# Designing a minibinder against an MqsR family toxin

The target is a type II toxin-antitoxin system MqsR family toxin from Bacillales.

Target sequence: MQMTTAEFLRQAKNLISNRRTYFCKRTDYDTVQALFDLGIEDRATAWREIMQLKPSDQYKPPEPDRNGSDNLVWFFKKTINGESAYIKLTIDQNLCMCISFHPEGYTTN

Starting binder: NPDIEEFLRIVEEKGLTKEQKELVRNAGSFEEILDVIEKIAGISAELKRGLESLPDDEEQELQDIQFELFIYPQ

All structures and binding effects here are computed estimates that experiments would have to confirm.

## The helix facing target Tyr22 and Arg43

Problem: Do the binder substitutions Gln60Arg and Glu68Val strengthen predicted binding to the target?

Solution: No, predicted binding gets far weaker, so the starting design remains the running best. Binder Gln60 hydrogen-bonds to target Arg43 and the backbone of target Phe23, while Glu68 only grazes target Lys25. The mutant cannot be placed reliably, but a new arginine beside Arg43 plausibly brings charge repulsion.

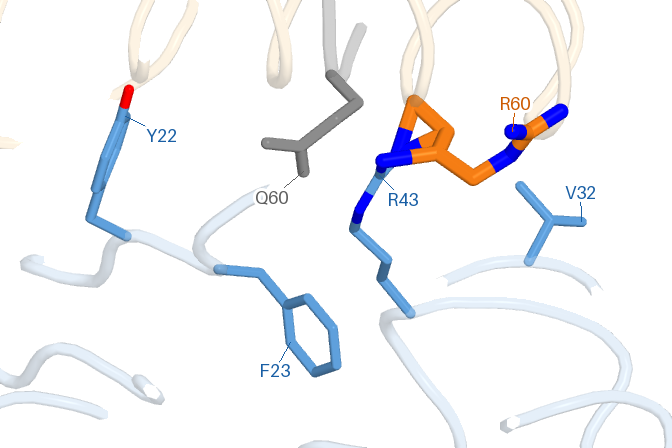
Gln60Arg with target Phe23 and Arg43, showing the old side chain in gray, the new one in orange and target residues in blue. These views use one predicted model apiece and draw its polar contacts as dashes; some don't hold up in repeat predictions, and the text doesn't count them.

Problem: Hypothetically, would Phe30Leu, Asp57Trp, Gln60Asp and Asp64Tyr make this binder worse or better?

Solution: Far worse, by prediction, with no dependable bound structure. In the running best, Phe30 rests on target Tyr22, Asp64 hydrogen-bonds to that tyrosine, and Asp57 forms a salt bridge with target Arg43. With Gln60 also replaced, several polar links probably fail together.

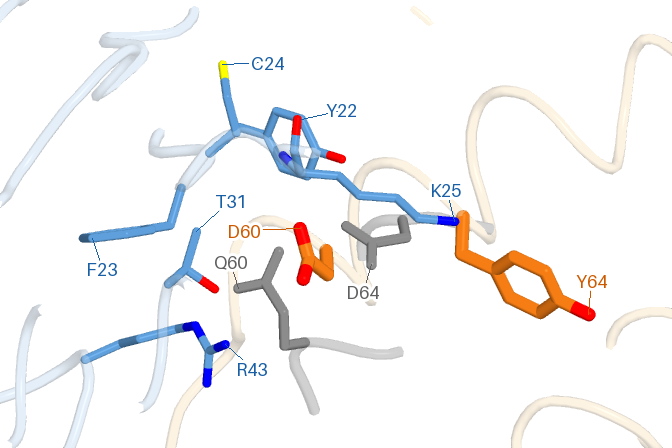
Asp64Tyr and Gln60Asp, overlaid on the earlier pose, with target Tyr22, Lys25 and Arg43.

Problem: Is the mutant with Asp57Pro and Gln63Arg a poorer predicted binder than the running best?

Solution: Yes, it is predicted to be poorer, and its placement is uncertain. Proline removes a charge partner of target Arg43 and may strain the binder's helix 5. Arginine may also fit badly where Gln63 lies against target Tyr22.

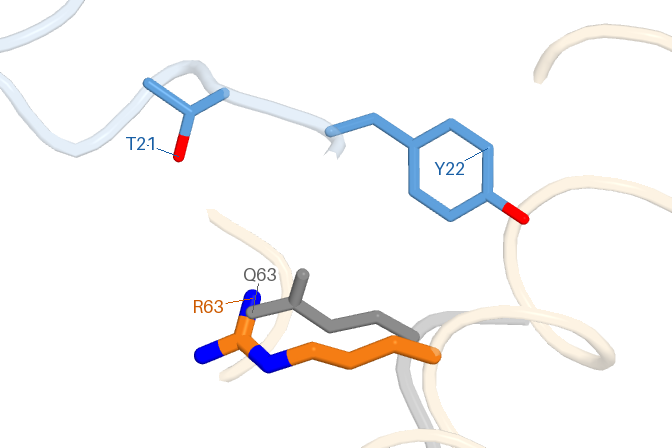
Gln63Arg with target Thr21 and Tyr22.

## The loop beside target Arg20

Problem: Do Ser29Glu and Gln63Met strengthen modelled binding?

Solution: No, modelled binding gets much weaker. Binder Ser29 sits against target Arg20, so glutamate looks attractive, yet no trustworthy complex emerges. The loop may need a small residue, or position 63 may need its polar amide.

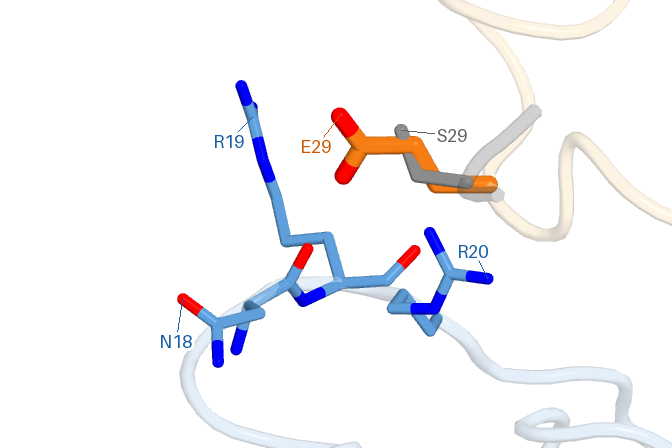
Ser29Glu with target Asn18, Arg19 and Arg20.

Problem: Would Leu8Arg, Gly28Glu, Ser29Glu and Gln63Tyr be expected to make the binder worse or better?

Solution: Much worse, in the prediction, and the binding mode is unresolved. Binder Leu8 has no lasting target contact, so a charge there might disturb the fold. Gly28 only brushes target Arg20 and Leu95, but glycine may help the loop turn. Positions 29 and 63 remain suspects too.

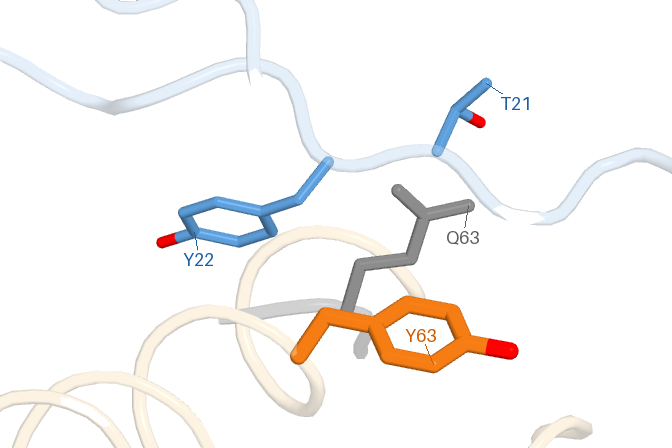
Gln63Tyr with target Thr21 and Tyr22.

Problem: Is the mutant with Gly28Asp and Ser29Asp a poorer predicted binder than the running best?

Solution: Yes, its predicted binding is far poorer, with no clear placement. Both positions border target Arg20, so offering an opposite charge is not enough. The loop's shape may matter more.

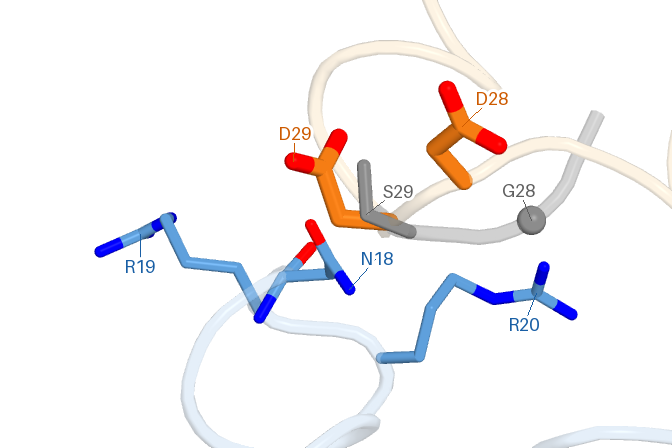
Ser29Asp and Gly28Asp with target Asn18, Arg19 and Arg20.

## Along the binder's helix 5

Problem: Do Asp56Asn and Phe67Ile strengthen computed binding?

Solution: No, computed binding falls sharply, leaving the geometry in doubt. Binder Asp56 forms a salt bridge with target Arg43, which neutral asparagine cannot do. Binder Phe67 lies against target Tyr22 and Met97, a surface that isoleucine probably covers less well than a ring.

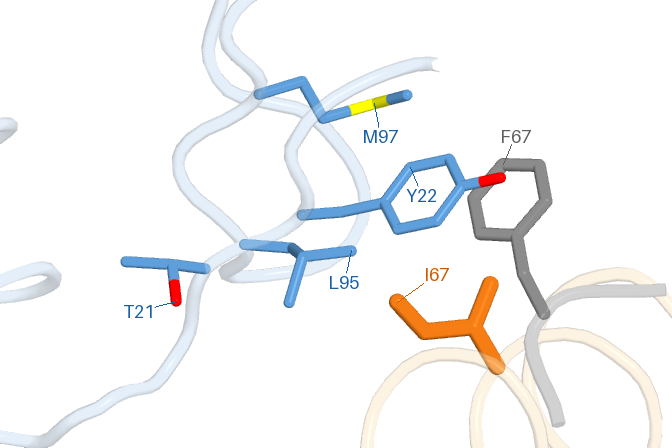
Phe67Ile with target Tyr22, Leu95 and Met97.

Problem: Hypothetically, would Ala27Glu, Phe30Leu, Gln60Trp and Ile71His make binding worse or better?

Solution: Far worse, as modelled, with no reliable complex. Binder Ala27 skims target Arg20, and Ile71 leans on target Gln93. Tryptophan seems ill suited to the hydrogen-bonding role of Gln60, but the four substitutions cannot be judged separately.

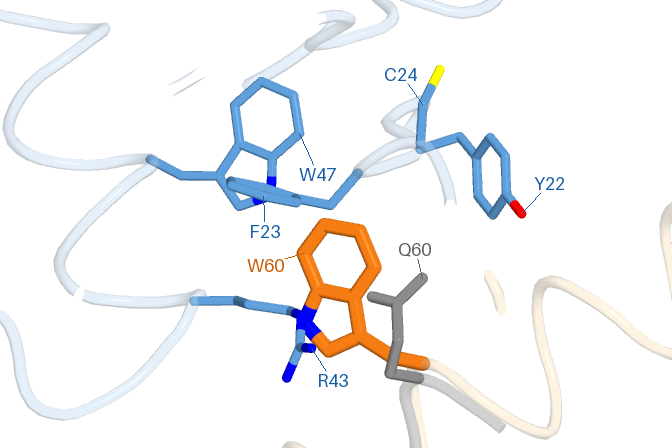
Gln60Trp, overlaid on the earlier pose, with target Phe23, Arg43 and Trp47.

Problem: Is the mutant with Ala27Pro, Gly28Asp, Leu34Phe and Asp56Glu expected to bind more poorly than the running best?

Solution: Yes, it is expected to bind far more poorly, and its position is unsettled. Glutamate keeps the charge of Asp56 but may be too long to keep its hydrogen bond to the backbone of target Arg43. The loop substitutions could reshape the binder, as could replacing Leu34, which has no steady target partner.

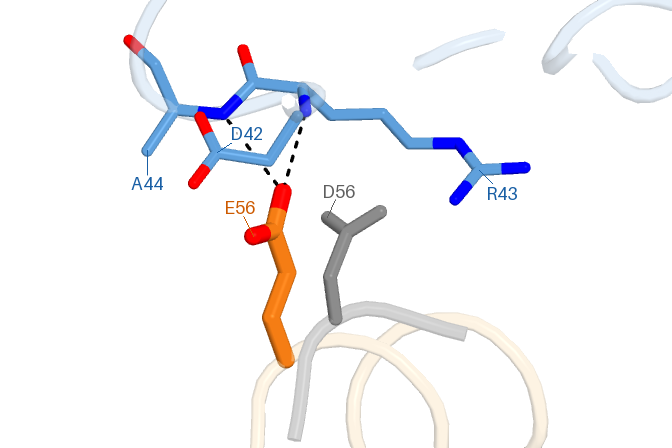
Asp56Glu with target Asp42, Arg43 and Ala44.

Problem: Do Gln60Trp and Asp64Tyr strengthen predicted binding?

Solution: No, predicted binding gets far weaker, without a convincing bound arrangement. The original residues, a helical turn apart, hydrogen-bond to target Tyr22, Phe23 and Arg43 between them. Large rings probably crowd this polar patch.

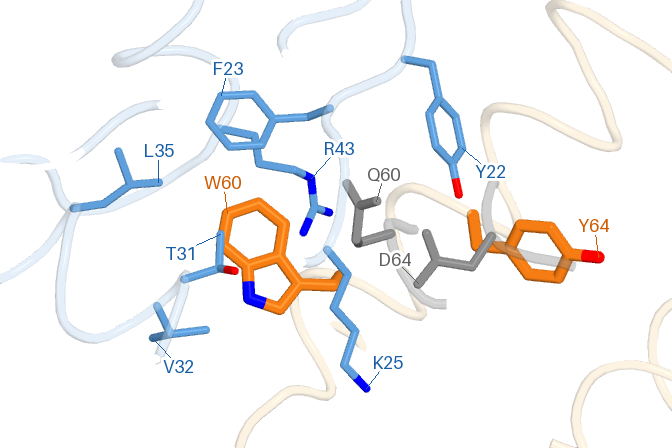
Gln60Trp and Asp64Tyr with target Tyr22, Phe23, Lys25 and Arg43.

Problem: Would Asp57Ile and Gln63Val make modelled binding worse or better?

Solution: Modelled binding is much worse, and the complex is poorly defined. Isoleucine cannot keep the salt bridge to target Arg43, and valine may fall short of target Tyr22. Both also branch close to the backbone, which can strain a helix.

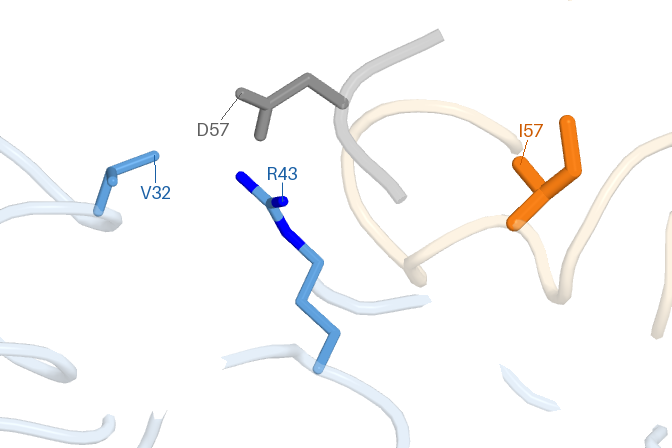
Asp57Ile, overlaid on the earlier pose, with target Val32 and Arg43.

Problem: Is the mutant with Glu68Phe and Ile71Leu a poorer predicted binder than the running best?

Solution: Yes, it is predicted to be poorer. Binder Glu68 hardly reaches target Lys25, and leucine is a mild substitution beside target Gln93. With no dependable structure for the mutant, the contacts do not explain the loss.

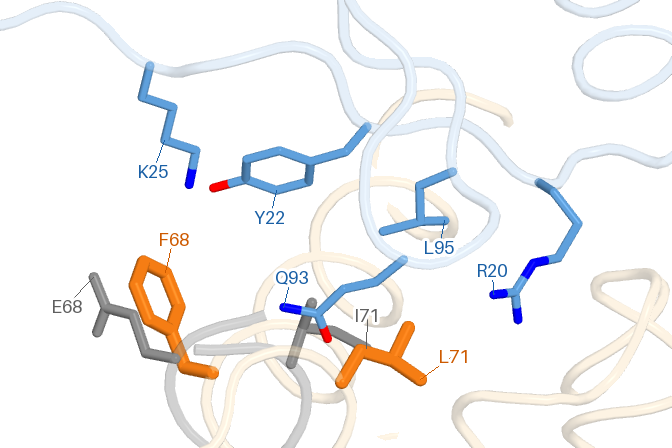
Ile71Leu and Glu68Phe with target Lys25, Gln93 and Leu95.

## The binder's helix 3 and its neighbours

Problem: Do Phe30Val, Glu31Trp, Asp56Tyr and Gln63Trp strengthen computed binding?

Solution: No, computed binding gets far weaker, with no secure placement. The acids that pair with target Arg19 and Arg43 through positions 31 and 56 become bulky rings, and binder residues 30 and 63 change shape beside target Tyr22. Lost charge and crowding may both contribute.

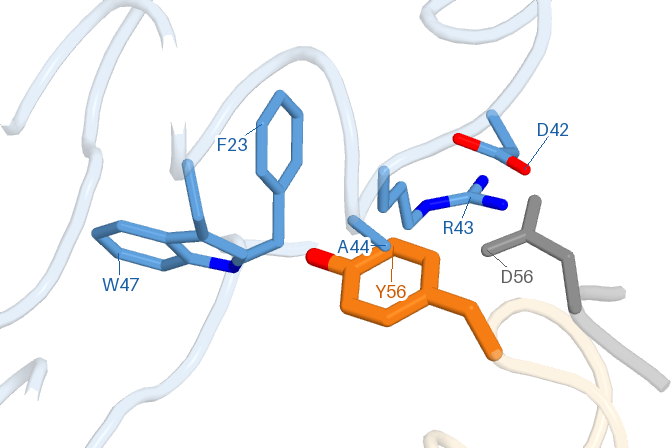
Asp56Tyr, overlaid on the earlier pose, with target Asp42, Arg43 and Ala44.

Problem: Hypothetically, would Phe30Ile and Glu31Gln make the binder worse or better?

Solution: Worse, by prediction, so the starting design is still the running best. The mutant gives up a ring against target Tyr22 and a charge paired with target Arg19. Its structure is too uncertain to show whether either loss is the cause.

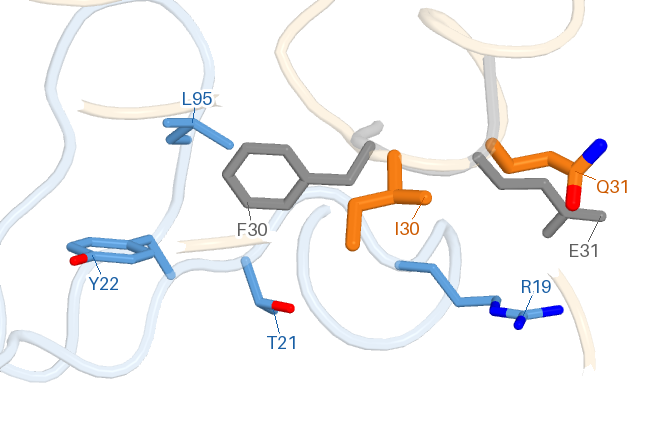
Phe30Ile and Glu31Gln with target Arg19 and Tyr22.

Problem: Is the mutant with Phe30Leu, Ile33Val, Ala45Glu and Glu52Leu a poorer predicted binder than the running best?

Solution: No, it is a better predicted binder, and all four substitutions are carried forward. Where Phe30 rests on target Tyr22, Leu30 merely grazes target Arg19, and binder Glu31 loses its salt bridge to that arginine. Positions 33, 45 and 52 have no steady target contact before or after. The contacts do not explain the gain, which might come from the binder's own packing.

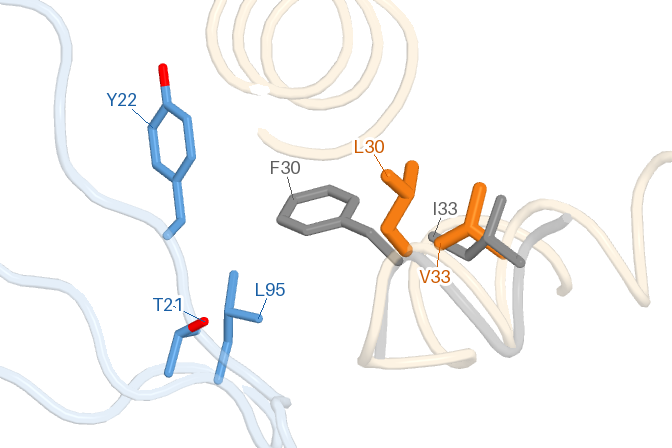
Phe30Leu and Ile33Val with target Thr21, Tyr22 and Leu95.

## Helix 5 and the binder's tail

Problem: Do Arg9Lys and Asp56Glu strengthen predicted binding?

Solution: No, predicted binding gets far weaker, and no firm placement is found. Binder Arg9 has no regular target contact, whereas Asp56 touches target Asp42 and holds both the side chain and the backbone of target Arg43. Glutamate's extra length is therefore the likelier cause.

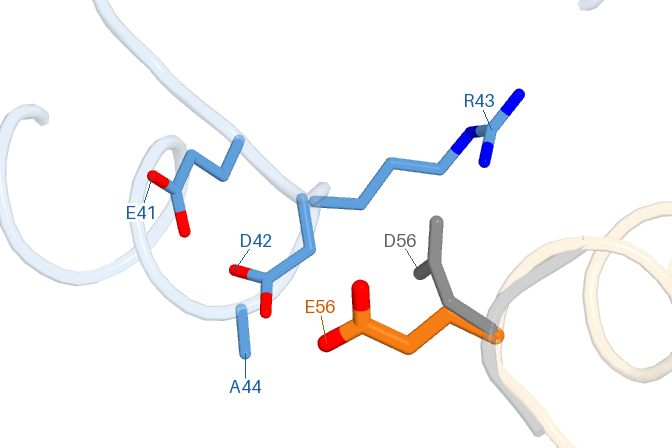
Asp56Glu, overlaid on the earlier pose, with target Asp42, Arg43 and Ala44.

Problem: Hypothetically, would Gln60Tyr and Gln63Leu make binding worse or better?

Solution: Far worse, as computed. Binder Gln60 and Gln63 hydrogen-bond to the target backbone at Phe23 and Thr21, respectively. The mutant shifts on the target: Tyr60 hydrogen-bonds to target Arg19 and lies among target Thr21, Arg43, Ala44 and Trp47, while Leu63 also meets Arg19.

Elsewhere, binder Asp56 trades its salt bridge with target Arg43 for one with Arg19, and binder Asp57 approaches the like-charged target Asp42. Binder Asp64 loses its hydrogen bond to target Tyr22, and Phe67 leaves target Met97. The new contacts apparently cannot repay these costs.

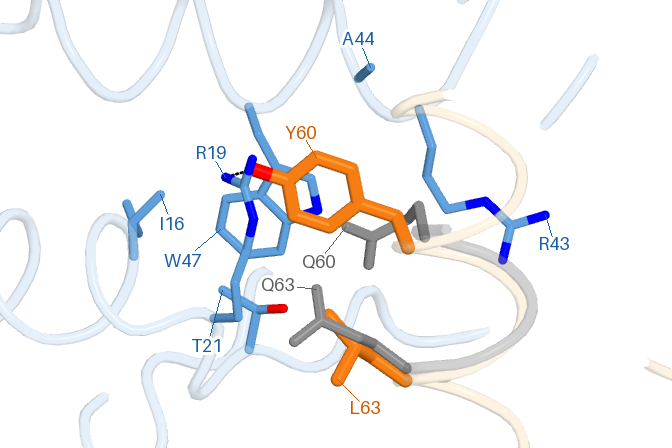
Gln60Tyr and Gln63Leu, with the old binder overlaid on the new pose, beside target Arg19, Thr21, Arg43 and Trp47.

Problem: Is the mutant with Phe67Tyr and Tyr72Lys a poorer predicted binder than the running best?

Solution: No, it is predicted to be far better, and both substitutions join the running best. Tyr67 keeps the ring against target Tyr22 and Met97, while Lys72 gives up a hydrogen bond to target Asp92 and finds no steady partner. The added hydroxyl or charge may suit the surroundings, but the contacts do not account for the gain, and neither substitution is tested alone.

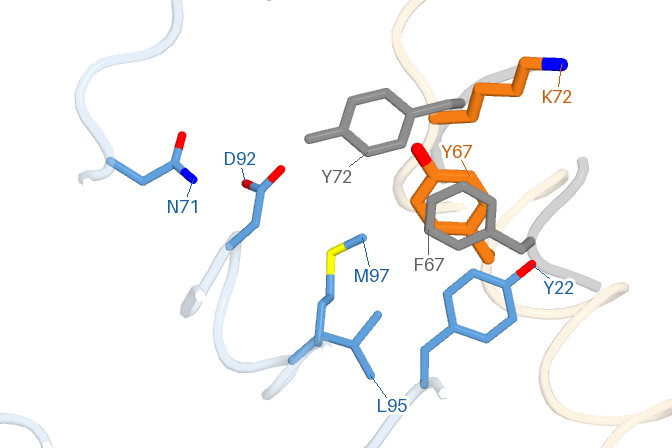
Phe67Tyr and Tyr72Lys with target Tyr22, Asp92 and Met97.

Problem: Do Ala27Asp and Asp56Ile strengthen modelled binding?

Solution: No, modelled binding gets much weaker, with no reliable complex. In the running best, the backbone of Ala27 hydrogen-bonds to target Arg20, while Asp56 pairs with target Arg43 and hydrogen-bonds to the backbone of target Ala44. Isoleucine can do neither of aspartate's jobs, which probably contributes to the loss.

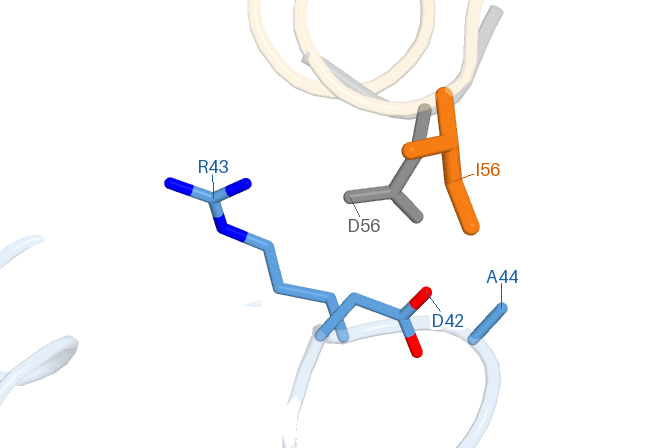
Asp56Ile, overlaid on the earlier pose, with target Asp42, Arg43 and Ala44.

## The whole interface

The overall best design carries Phe30Leu, Ile33Val, Ala45Glu, Glu52Leu, Phe67Tyr and Tyr72Lys. It is predicted to bind far better than the start, through a confidently modelled interface.

Final binder: NPDIEEFLRIVEEKGLTKEQKELVRNAGSLEEVLDVIEKIAGISEELKRGLLSLPDDEEQELQDIQYELFIKPQ

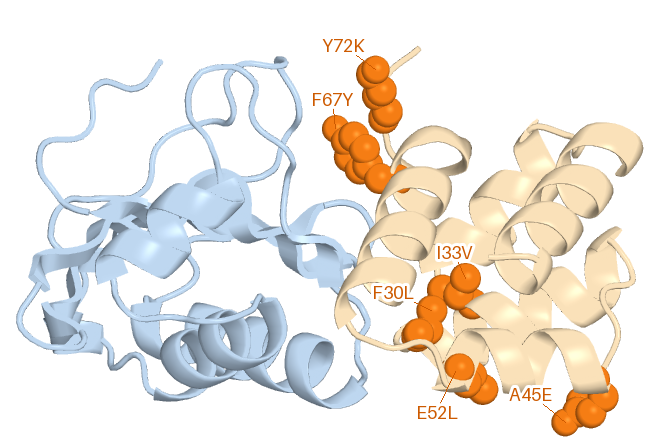
The final complex, with the target pale blue, the binder pale orange and side chains that differ from the start as orange spheres.

The predictions favor a precise polar face on the binder's helix 5. Asp56 and Asp57 pair with target Arg43, Glu59 with target Arg19, and Asp64 with target Lys25 while hydrogen-bonding to target Tyr22. The amides of Gln60 and Gln63 hold the backbone of the target strand at Phe23 and Thr21. Further along, the predictions favor a ring at position 67 against target Tyr22 and Met97, best as tyrosine accompanied by Lys72, with Ile71 against target Leu95. Near target Asn18 to Arg20, they favor the small loop residues Ala27, Gly28 and Ser29, along with Leu30, Val33, Glu45 and Leu52 as a set.

The predictions argue against acids in that loop, bulky rings in place of Gln60, Gln63 or Asp64, and replacing Asp56 or Asp57, even with glutamate at 56. Since every mutant combines substitutions, these preferences are inferred from recurring patterns.